# Design review: an antibody Fv against a desulfoferrodoxin iron-binding domain protein

The target was the desulfoferrodoxin ferrous iron-binding domain-containing protein from Omnitrophica WOR_2 bacterium SM23_72, or possibly one domain of it.

Target sequence: MKKLFLCLLMFSFTATALAHSPTHIEVSFNRETKILAAKIIHPVEKPSNHYIERVEIFLNGSKILRHEISRQDTENEQVVLYLIPDVKTGDELSVRAYCSITGEKEKKIKIE

Starting Fv: VH: EVQLVESGGGLVQPGGSLRLSCAASGFTFDDYKMSWVRQAPGKGLEWVSLIRTSGRTNYADSVKGRFIISRDNSKNTLYLQMNSLRAEDTAVYYCARLHTFGGLDVWGQGTTVTVSS VL: DIQLTQSPSFLSASVGDRVTITCRASQGIGKFLAWYQQKPGKAPKLLIYGASKLQSGVPSRFSGSGSGTEFKLTISSLQPEDFATYYCQQINLNSRLTFGQGTRLEIK

Here is the predicted structure of the unmutated complex.
């Protein structure tokens, strides 16, 4: 009961307080199309100067793709889609995203 | 071991030009933003320029339009082309690696540029 | 542009003292502040990043705190090798770095 107001303060946390590292990455892989989709949640005020500048894709620990980006899609996120035809059941895909200012985030998935 | 080694400093007349080099070793150069920082005699640190992994650049107002930062990833080398040099450009110039957490975690030893008539 | 102002500009202290150096930003910068130590004739050395995270190889007597506009570097028990000049540094949304003016720490 005495800690309830502390939760409300955490919930009111502004986008600027989370602006430098992505907050999370939602990743999926479509086995039929072989497309890796990532939604990188990165709240910012001005996508033209504060954005996800680089995305790297790793397959089983090996870097297979590097995408340099010059602005963010929206104030809340960057979406990327990549065709990766050599993916097999049991493989691990990793998405690593870098903020244009500071910070990074990585999300790994295993292919079923 | 991670190393940065600057070279190309020297004495130059006002209005002249000079090109600094910074040789990098012991890390994947292509993966890091790189910066030049200078320090005039007896003065504090002054940021000069930044180059991103994409090749995009940013400059301090004091050097914008006169200095050109560049990189050659095949040679693991950072450059600073300094044009229209002024007496206030006299400083030790440091090459530094900018880590993704926003700190300059590796520095070279510095190279001295003296602009004097 | 974001200005960083350090206080004090000069500090005299004895071995064993607890020392605090303050860095104030002209605008909020979250926790994106770094601290450096520089000895005469040497390149700066990174001490603290992200306002409070200790760089590898830096003694645990160094600590950082703060967020927003006010940050502190603390040395819990000053050692002879800690006499140096200290700088804070930030990177802003325009990808421009700035340093504080420096704090010179000397032996009393």
């Amino acid at each position: 009961m005495k800690k309830l107001f502390l939760c409300l303060l955490m919930f009111s946390f502004t986008a600027t307080a989370l602006a430098h590292s992505p907050t999370h990455i939602e990743v999926s892989f479509n086995r039929e199309t072989k497309i890796l989709a990532a939604k990188i949640i990165h709240p910012v005020e001005k996508p033209s100067n504060h954005y996800i500048e680089r995305v790297e894709i790793f397959l089983n620990g090996s870097k297979i793709l590097r995408h340099e980006i010059s602005r963010q899609d929206t104030e809340n996120e960057q979406v990327v889609l990549y065709l990766i035809p050599d993916v097999k059941t049991g493989d691990e895909l990793s998405v690593r995203a870098y903020c244009s200012i500071t910070g990074e985030k990585e999300k790994k998935i295993k292919i079923e | 071991e991670v190393q940065l080694v600057e070279s190309g400093g020297g004495l130059v007349q006002p209005g002249g030009s000079l090109r600094l080099s910074c040789a990098a070793s012991g890390f994947t150069f292509d993966d890091y933003k790189m910066s030049w920082v200078r320090q005039a005699p007896g003065k504090g640190l002054e940021w000069v320029s930044l180059i991103r992994t994409s090749g995009r650049t940013n400059y301090a107002d004091s050097v914008k339009g006169r200095f050109i930062i560049s990189r050659d990833n095949s040679k693991n080398t950072l450059y600073l082309q300094m044009n229209s040099l002024r007496a206030e450009d006299t400083a030790v110039y440091y090459c530094a690696r900018l880590h993704t957490f926003g700190g300059l975690d590796v520095w070279g030893q510095g190279t001295t540029v003296t602009v004097s008539s | 542009d974001i200005q960083l102002t350090q206080s004090p500009s000069f500090l005299s202290a004895s071995v064993g003292d607890r020392v605090t150096i303050t860095c104030r930003a002209s605008q909020g910068i979250g926790k994106f502040l770094a601290w450096y130590q520089q000895k005469p004739g040497k390149a700066p050395k990174l001490l603290i990043y992200g306002a409070s995270k200790l760089q590898s190889g830096v003694p645990s007597r160094f600590s950082g705190s703060g967020s927003g506009t006010e940050f502190k570097l603390t040395i819990s028990s000053l050692q002879p090798e800690d006499f140096a000049t200290y700088y804070c540094q930030q990177i802003n949304l325009n990808s421009r770095l700035t340093f504080g003016q420096g704090t010179r720490l000397e032996i009393k």

The site combined charged strand residues of the target (E53, R54, E56, K63, R66, E68) with loops around H20, N49 to Y51, and S100 to G103. Initially, VH covered the charged strands and reached target S100 and G103, while VL lay against the loops.

All structures and outcomes described here were model predictions, not experimental results. Numbering is sequential along each chain, and binder residues are marked VH or VL. Each step started from the best design so far, called the parent sequence.

## 1. VH R56->N

The swap VH R56->N was predicted to make binding neither stronger nor weaker, and was not kept. In CDR-H2, the arginine had hydrogen-bonded to target Y51 and rested against S70. Asparagine only grazed S70, and VH T100 lost its hydrogen bond to target E104. These contacts appeared dispensable.

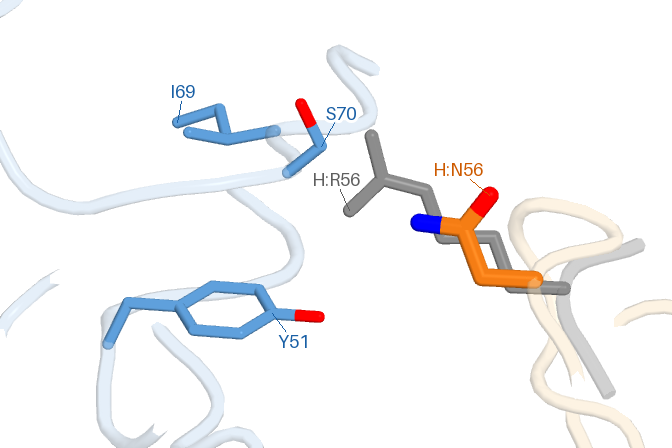
VH R56->N beside target Y51, I69 and S70, with the old side chain gray, the new one orange and the target's residues blue. Only one of the repeated predictions is pictured each time, with dashes for its possible hydrogen bonds; a bond that most other predictions lack is treated as absent in the text.

## 2. VH R56->L and VL I91->T

In predicted binding, VH R56->L with VL I91->T was a setback from the parent sequence, which stayed in place. The arginine had contacted target Y51 and S70, while the CDR-L3 isoleucine had brushed I101 and T102. The variant could not be placed reliably. Step 1 cast some suspicion on the VL swap, but neither swap was tested alone.

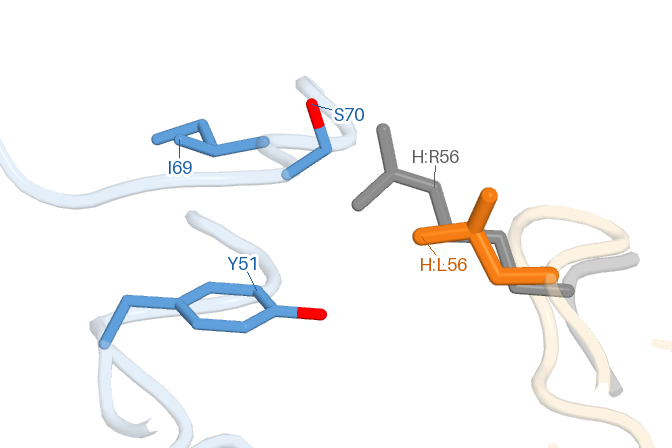
VH R56->L near target Y51, I69 and S70.

## 3. VH G102->D

VH G102->D strongly destabilized the modelled complex and was dropped. This CDR-H3 glycine had lightly touched target T102, and the variant had no dependable pose. There may have been no room for a side chain, particularly a charged one, or the loop may have needed glycine's backbone freedom.

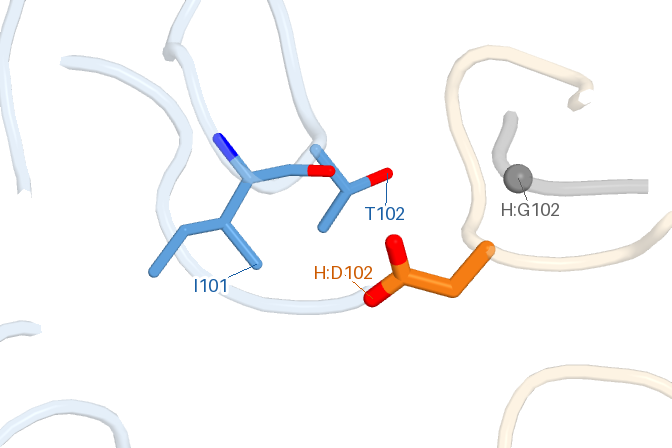
VH G102->D near target I101 and T102.

## 4. VH K33->H and VH T53->H

With VH K33->H and VH T53->H introduced, predicted affinity fell sharply, and both were discarded. The CDR-H1 lysine had formed a salt bridge with target E53 and a hydrogen bond to the S100 backbone. The CDR-H2 threonine had hydrogen-bonded to target R54 and E68. No reliable pose emerged. Histidine, shorter and mostly neutral, probably replaced lysine poorly, though either swap could have been responsible.

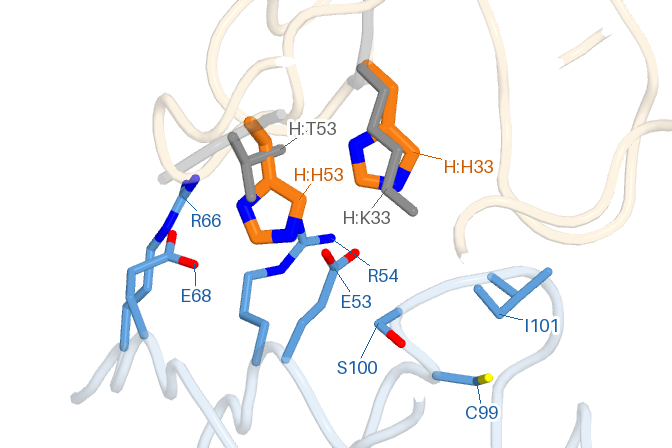
VH K33->H and VH T53->H laid onto the parent's pose, near target E53, R54, E68 and S100.

## 5. VL L93->F

There was reason to expect that VL L93->F would leave binding about as strong as before, so leucine stayed. In CDR-L3, it had packed against target H50 and I101. Phenylalanine kept both contacts and also reached H20, but the extra bulk brought no evident benefit.

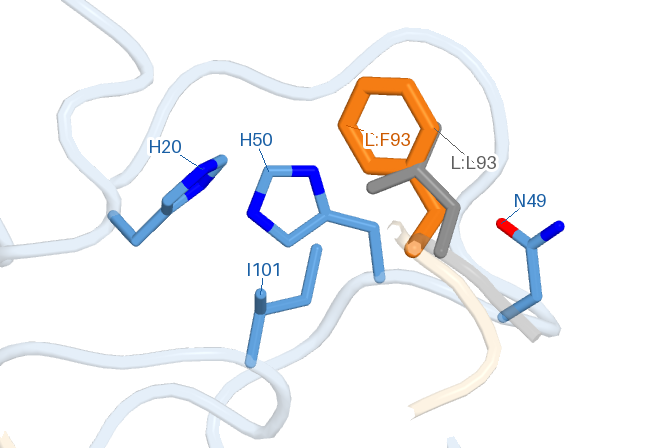
VL L93->F among target H20, N49, H50 and I101.

## 6. VH D31->Q

For computed binding, VH D31->Q was a large loss against the parent sequence and was rejected. The CDR-H1 aspartate had made salt bridges with target K63 and R66 and a backbone hydrogen bond to R54. Glutamine yielded no trustworthy pose. The negative charge probably mattered, despite lying near the like charge of target E56.

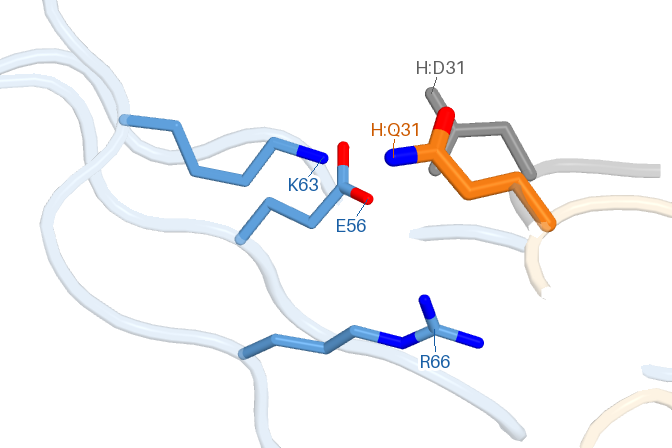
VH D31->Q near target E56, K63 and R66.

## 7. VL S95->Y

VL S95->Y stabilized the predicted complex and entered the parent sequence. The small CDR-L3 serine had scarcely reached target S100 and I101. Tyrosine packed against both and hydrogen-bonded to S100 and the N49 backbone, while VL L93 gained a backbone hydrogen bond to target N49.

Elsewhere, VH R52 lost its salt bridge to target E53 and its hydrogen bond to the S100 backbone, and VH T53 lost its bond to target R54. Filling the space between the target loops apparently outweighed those losses.

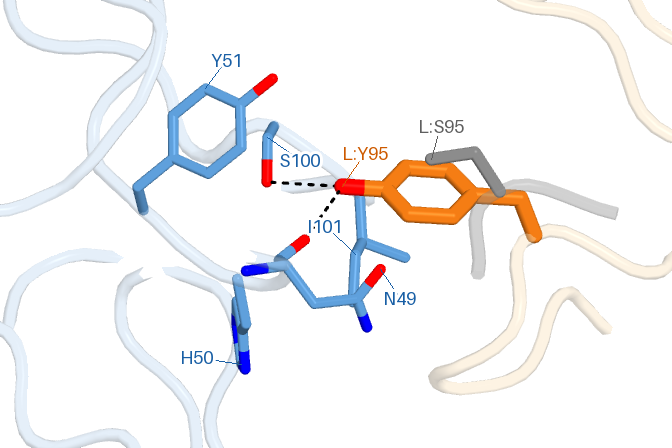
VL S95->Y among target N49, H50, Y51, S100 and I101.

## 8. VH D30->N

With VH D30->N introduced, predicted affinity held steady, and the parent sequence was retained. The CDR-H1 aspartate had by then only skimmed target R66. Asparagine made a backbone hydrogen bond to it, a contact that requires no particular side chain. Charge seemed less important here than at VH D31.

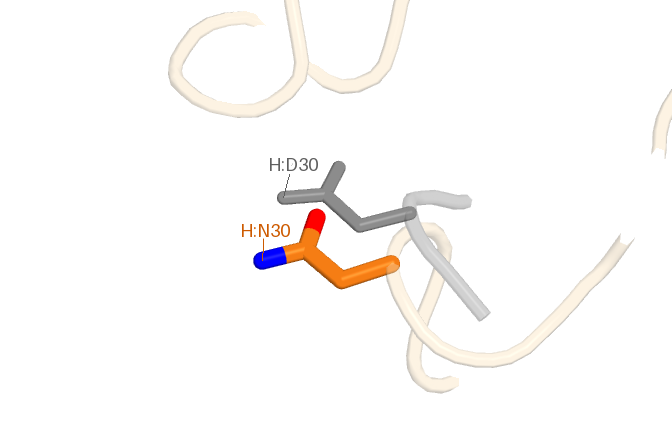
VH D30->N, with no target residue close enough to be drawn.

## 9. VH T53->N and VL I91->A

VH T53->N with VL I91->A was expected to make binding much weaker, and neither was kept. The threonine had been in marginal contact with target E53, whereas the isoleucine had packed against I101. The variant's pose was uncertain. Lost hydrophobic packing at VL 91 would also fit step 2, but both steps included a second swap.

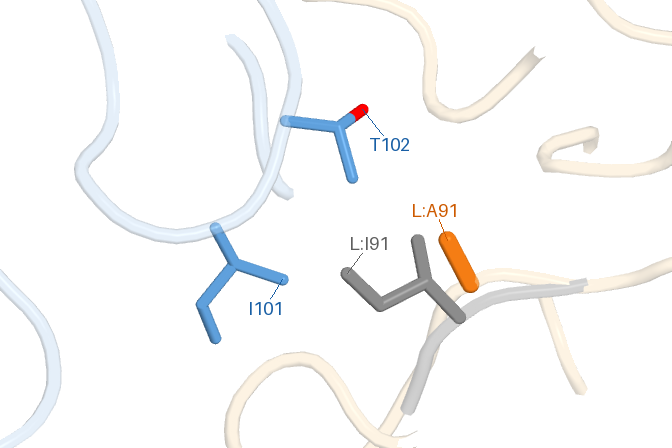
VL I91->A laid onto the parent's pose, near target I101 and T102.

## 10. VL F32->L

In modelled binding, VL F32->L was neither a gain nor a loss, and it was not adopted. The CDR-L1 phenylalanine had lain against target H20 and T102. Leucine kept only T102, and VL I91 lost its packing on target I101. An aromatic ring did not seem essential here.

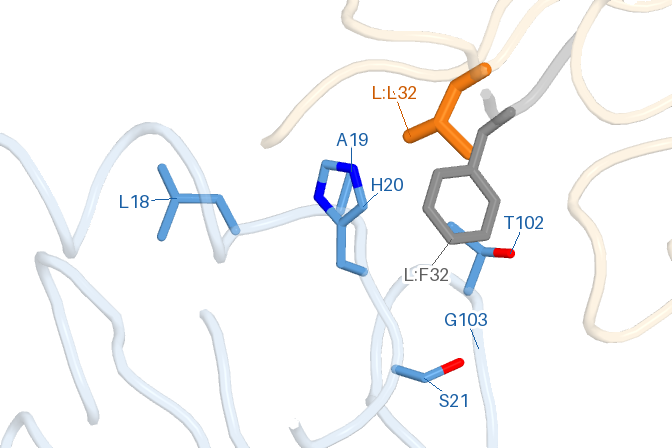
VL F32->L near target L18, H20, T102 and G103.

## 11. VL I29->N and VL F32->V

Together, VL I29->N and VL F32->V stabilized the computed complex, and both were carried forward. In CDR-L1, VL 29 traded a faint contact with target L18 for one with H20. Valine packed against target H20 and T102, as phenylalanine had. The contacts did not explain the gain, and neither swap could be credited alone.

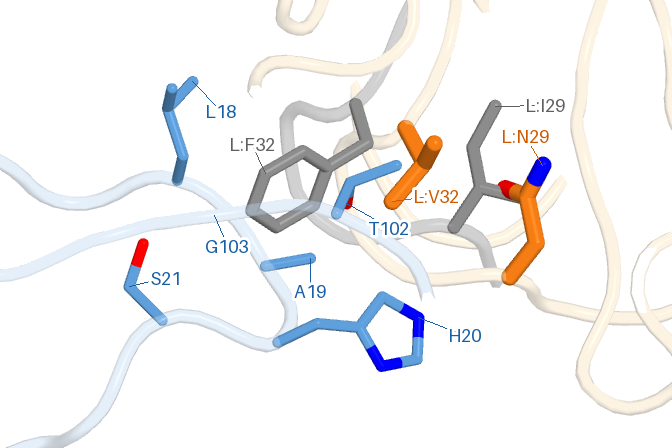
VL I29->N and VL F32->V near target L18, H20, S21 and T102.

## 12. VL L93->V

With VL L93->V introduced, predicted affinity fell, so leucine stayed. Valine preserved the backbone hydrogen bond to target N49 and the packing on I101, but lost leucine's contact with H20. Since phenylalanine had been tolerated earlier, valine was probably too short for this position.

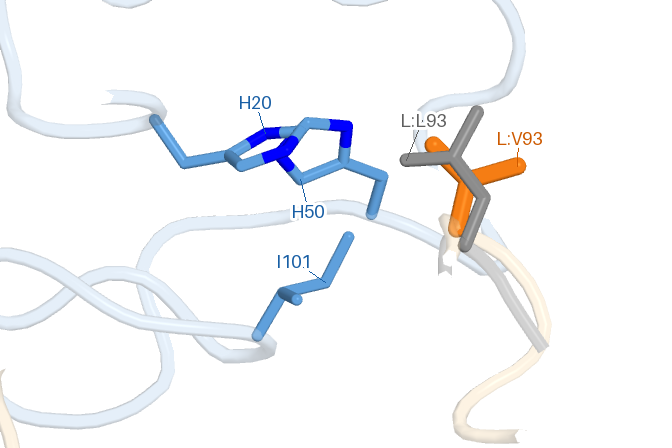
VL L93->V near target H20, H50 and I101.

## 13. VH T53->I

There was reason to expect stronger binding from VH T53->I, and it joined the parent sequence. Threonine had only brushed target E53, R54 and R66. Isoleucine packed against E53 and R54, plausibly using the nonpolar stems of those charged side chains. VH D31 also gained packing and a salt bridge with target R54.

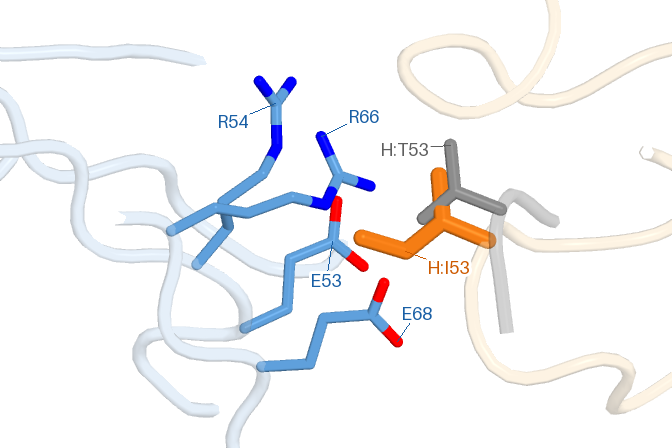
VH T53->I among target E53, R54, R66 and E68.

## 14. VL Y95->F

In predicted binding, VL Y95->F fell far behind the parent sequence and was rejected. The ring still packed against target N49, S100 and I101, but the hydrogen bonds to S100 and the N49 backbone disappeared, as did VL I91's packing on target I101. Because only a hydroxyl was removed, its bonds probably supplied much of tyrosine's value.

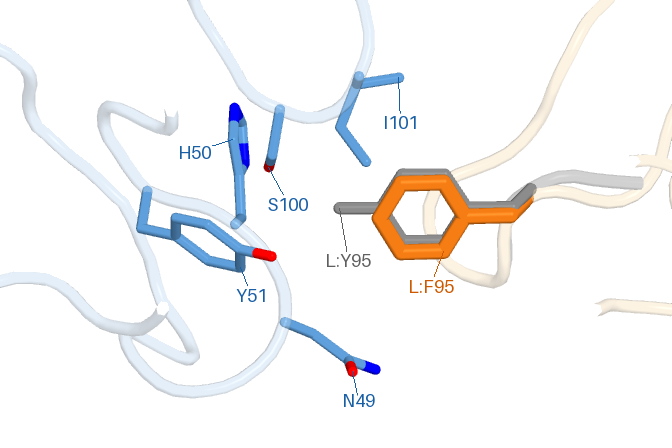
VL Y95->F among target N49, H50, Y51, S100 and I101.

## 15. VH D31->Y and VH K33->Q

VH D31->Y with VH K33->Q greatly destabilized the modelled complex, and the pair was dropped. The aspartate had formed salt bridges with target R54 and R66, and the lysine with E53. With both charges gone, no convincing pose was found. This agreed with steps 4 and 6 in suggesting a need for complementary charge, without separating the two swaps.

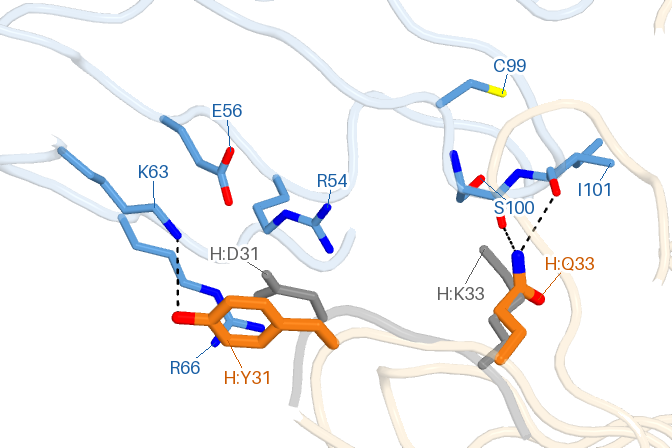
VH D31->Y and VH K33->Q near target R54, E56, K63, R66 and S100.

## 16. VH R56->M

With VH R56->M introduced, computed affinity held steady, and arginine was retained. It had hydrogen-bonded to target Y51 and the S70 backbone, whereas methionine made no lasting contact. As in step 1, the arginine's contacts seemed to contribute little.

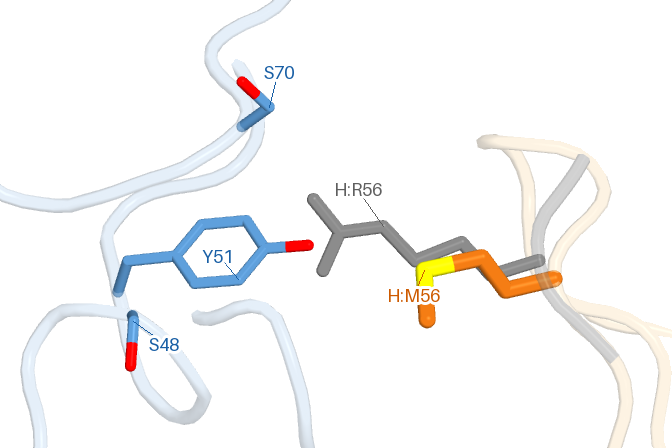
VH R56->M near target S48, Y51 and S70.

## The final design

The best design came from step 13 and carried VH T53->I, VL I29->N, VL F32->V and VL S95->Y. It was predicted to bind far better than the starting Fv, with moderate confidence in the modelled interface.

Final Fv: VH: EVQLVESGGGLVQPGGSLRLSCAASGFTFDDYKMSWVRQAPGKGLEWVSLIRISGRTNYADSVKGRFIISRDNSKNTLYLQMNSLRAEDTAVYYCARLHTFGGLDVWGQGTTVTVSS VL: DIQLTQSPSFLSASVGDRVTITCRASQGNGKVLAWYQQKPGKAPKLLIYGASKLQSGVPSRFSGSGSGTEFKLTISSLQPEDFATYYCQQINLNYRLTFGQGTRLEIK

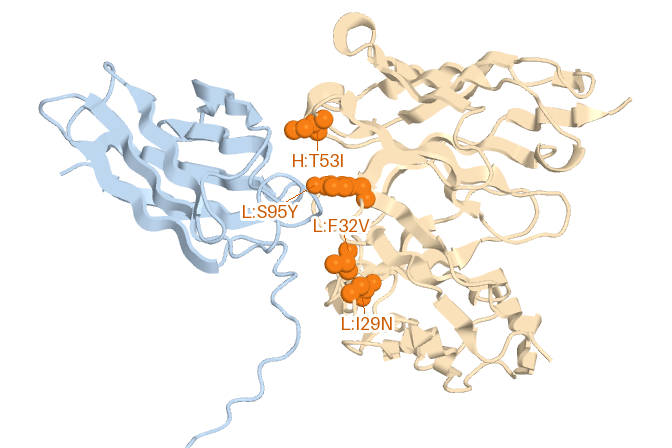
The whole final complex, with the target pale blue, the binder pale orange and the side chains that differ from the start as orange spheres.

## What this target wants from a binder

On the charged strands, the predictions favored aspartate at VH 31 facing target R54 and R66, and isoleucine at VH 53 against target E53 and R54. Lysine at VH 33, opposite target E53, also looked worth keeping, although it was only changed in pairs.

On the loops, they favored tyrosine at VL 95, with its ring for packing and its hydroxyl for bonds to target N49 and S100. Around target H20 and I101, they favored hydrophobic side chains: at least leucine's reach at VL 93 and, on paired evidence only, isoleucine at VL 91 and valine at VL 32, the latter alongside asparagine at VL 29. VH 30 and VH 56 tolerated the single swaps tried.

The changes to avoid, by these predictions, were neutralizing VH D31, putting aspartate in place of VH G102, shortening VL L93 and removing the hydroxyl of VL Y95.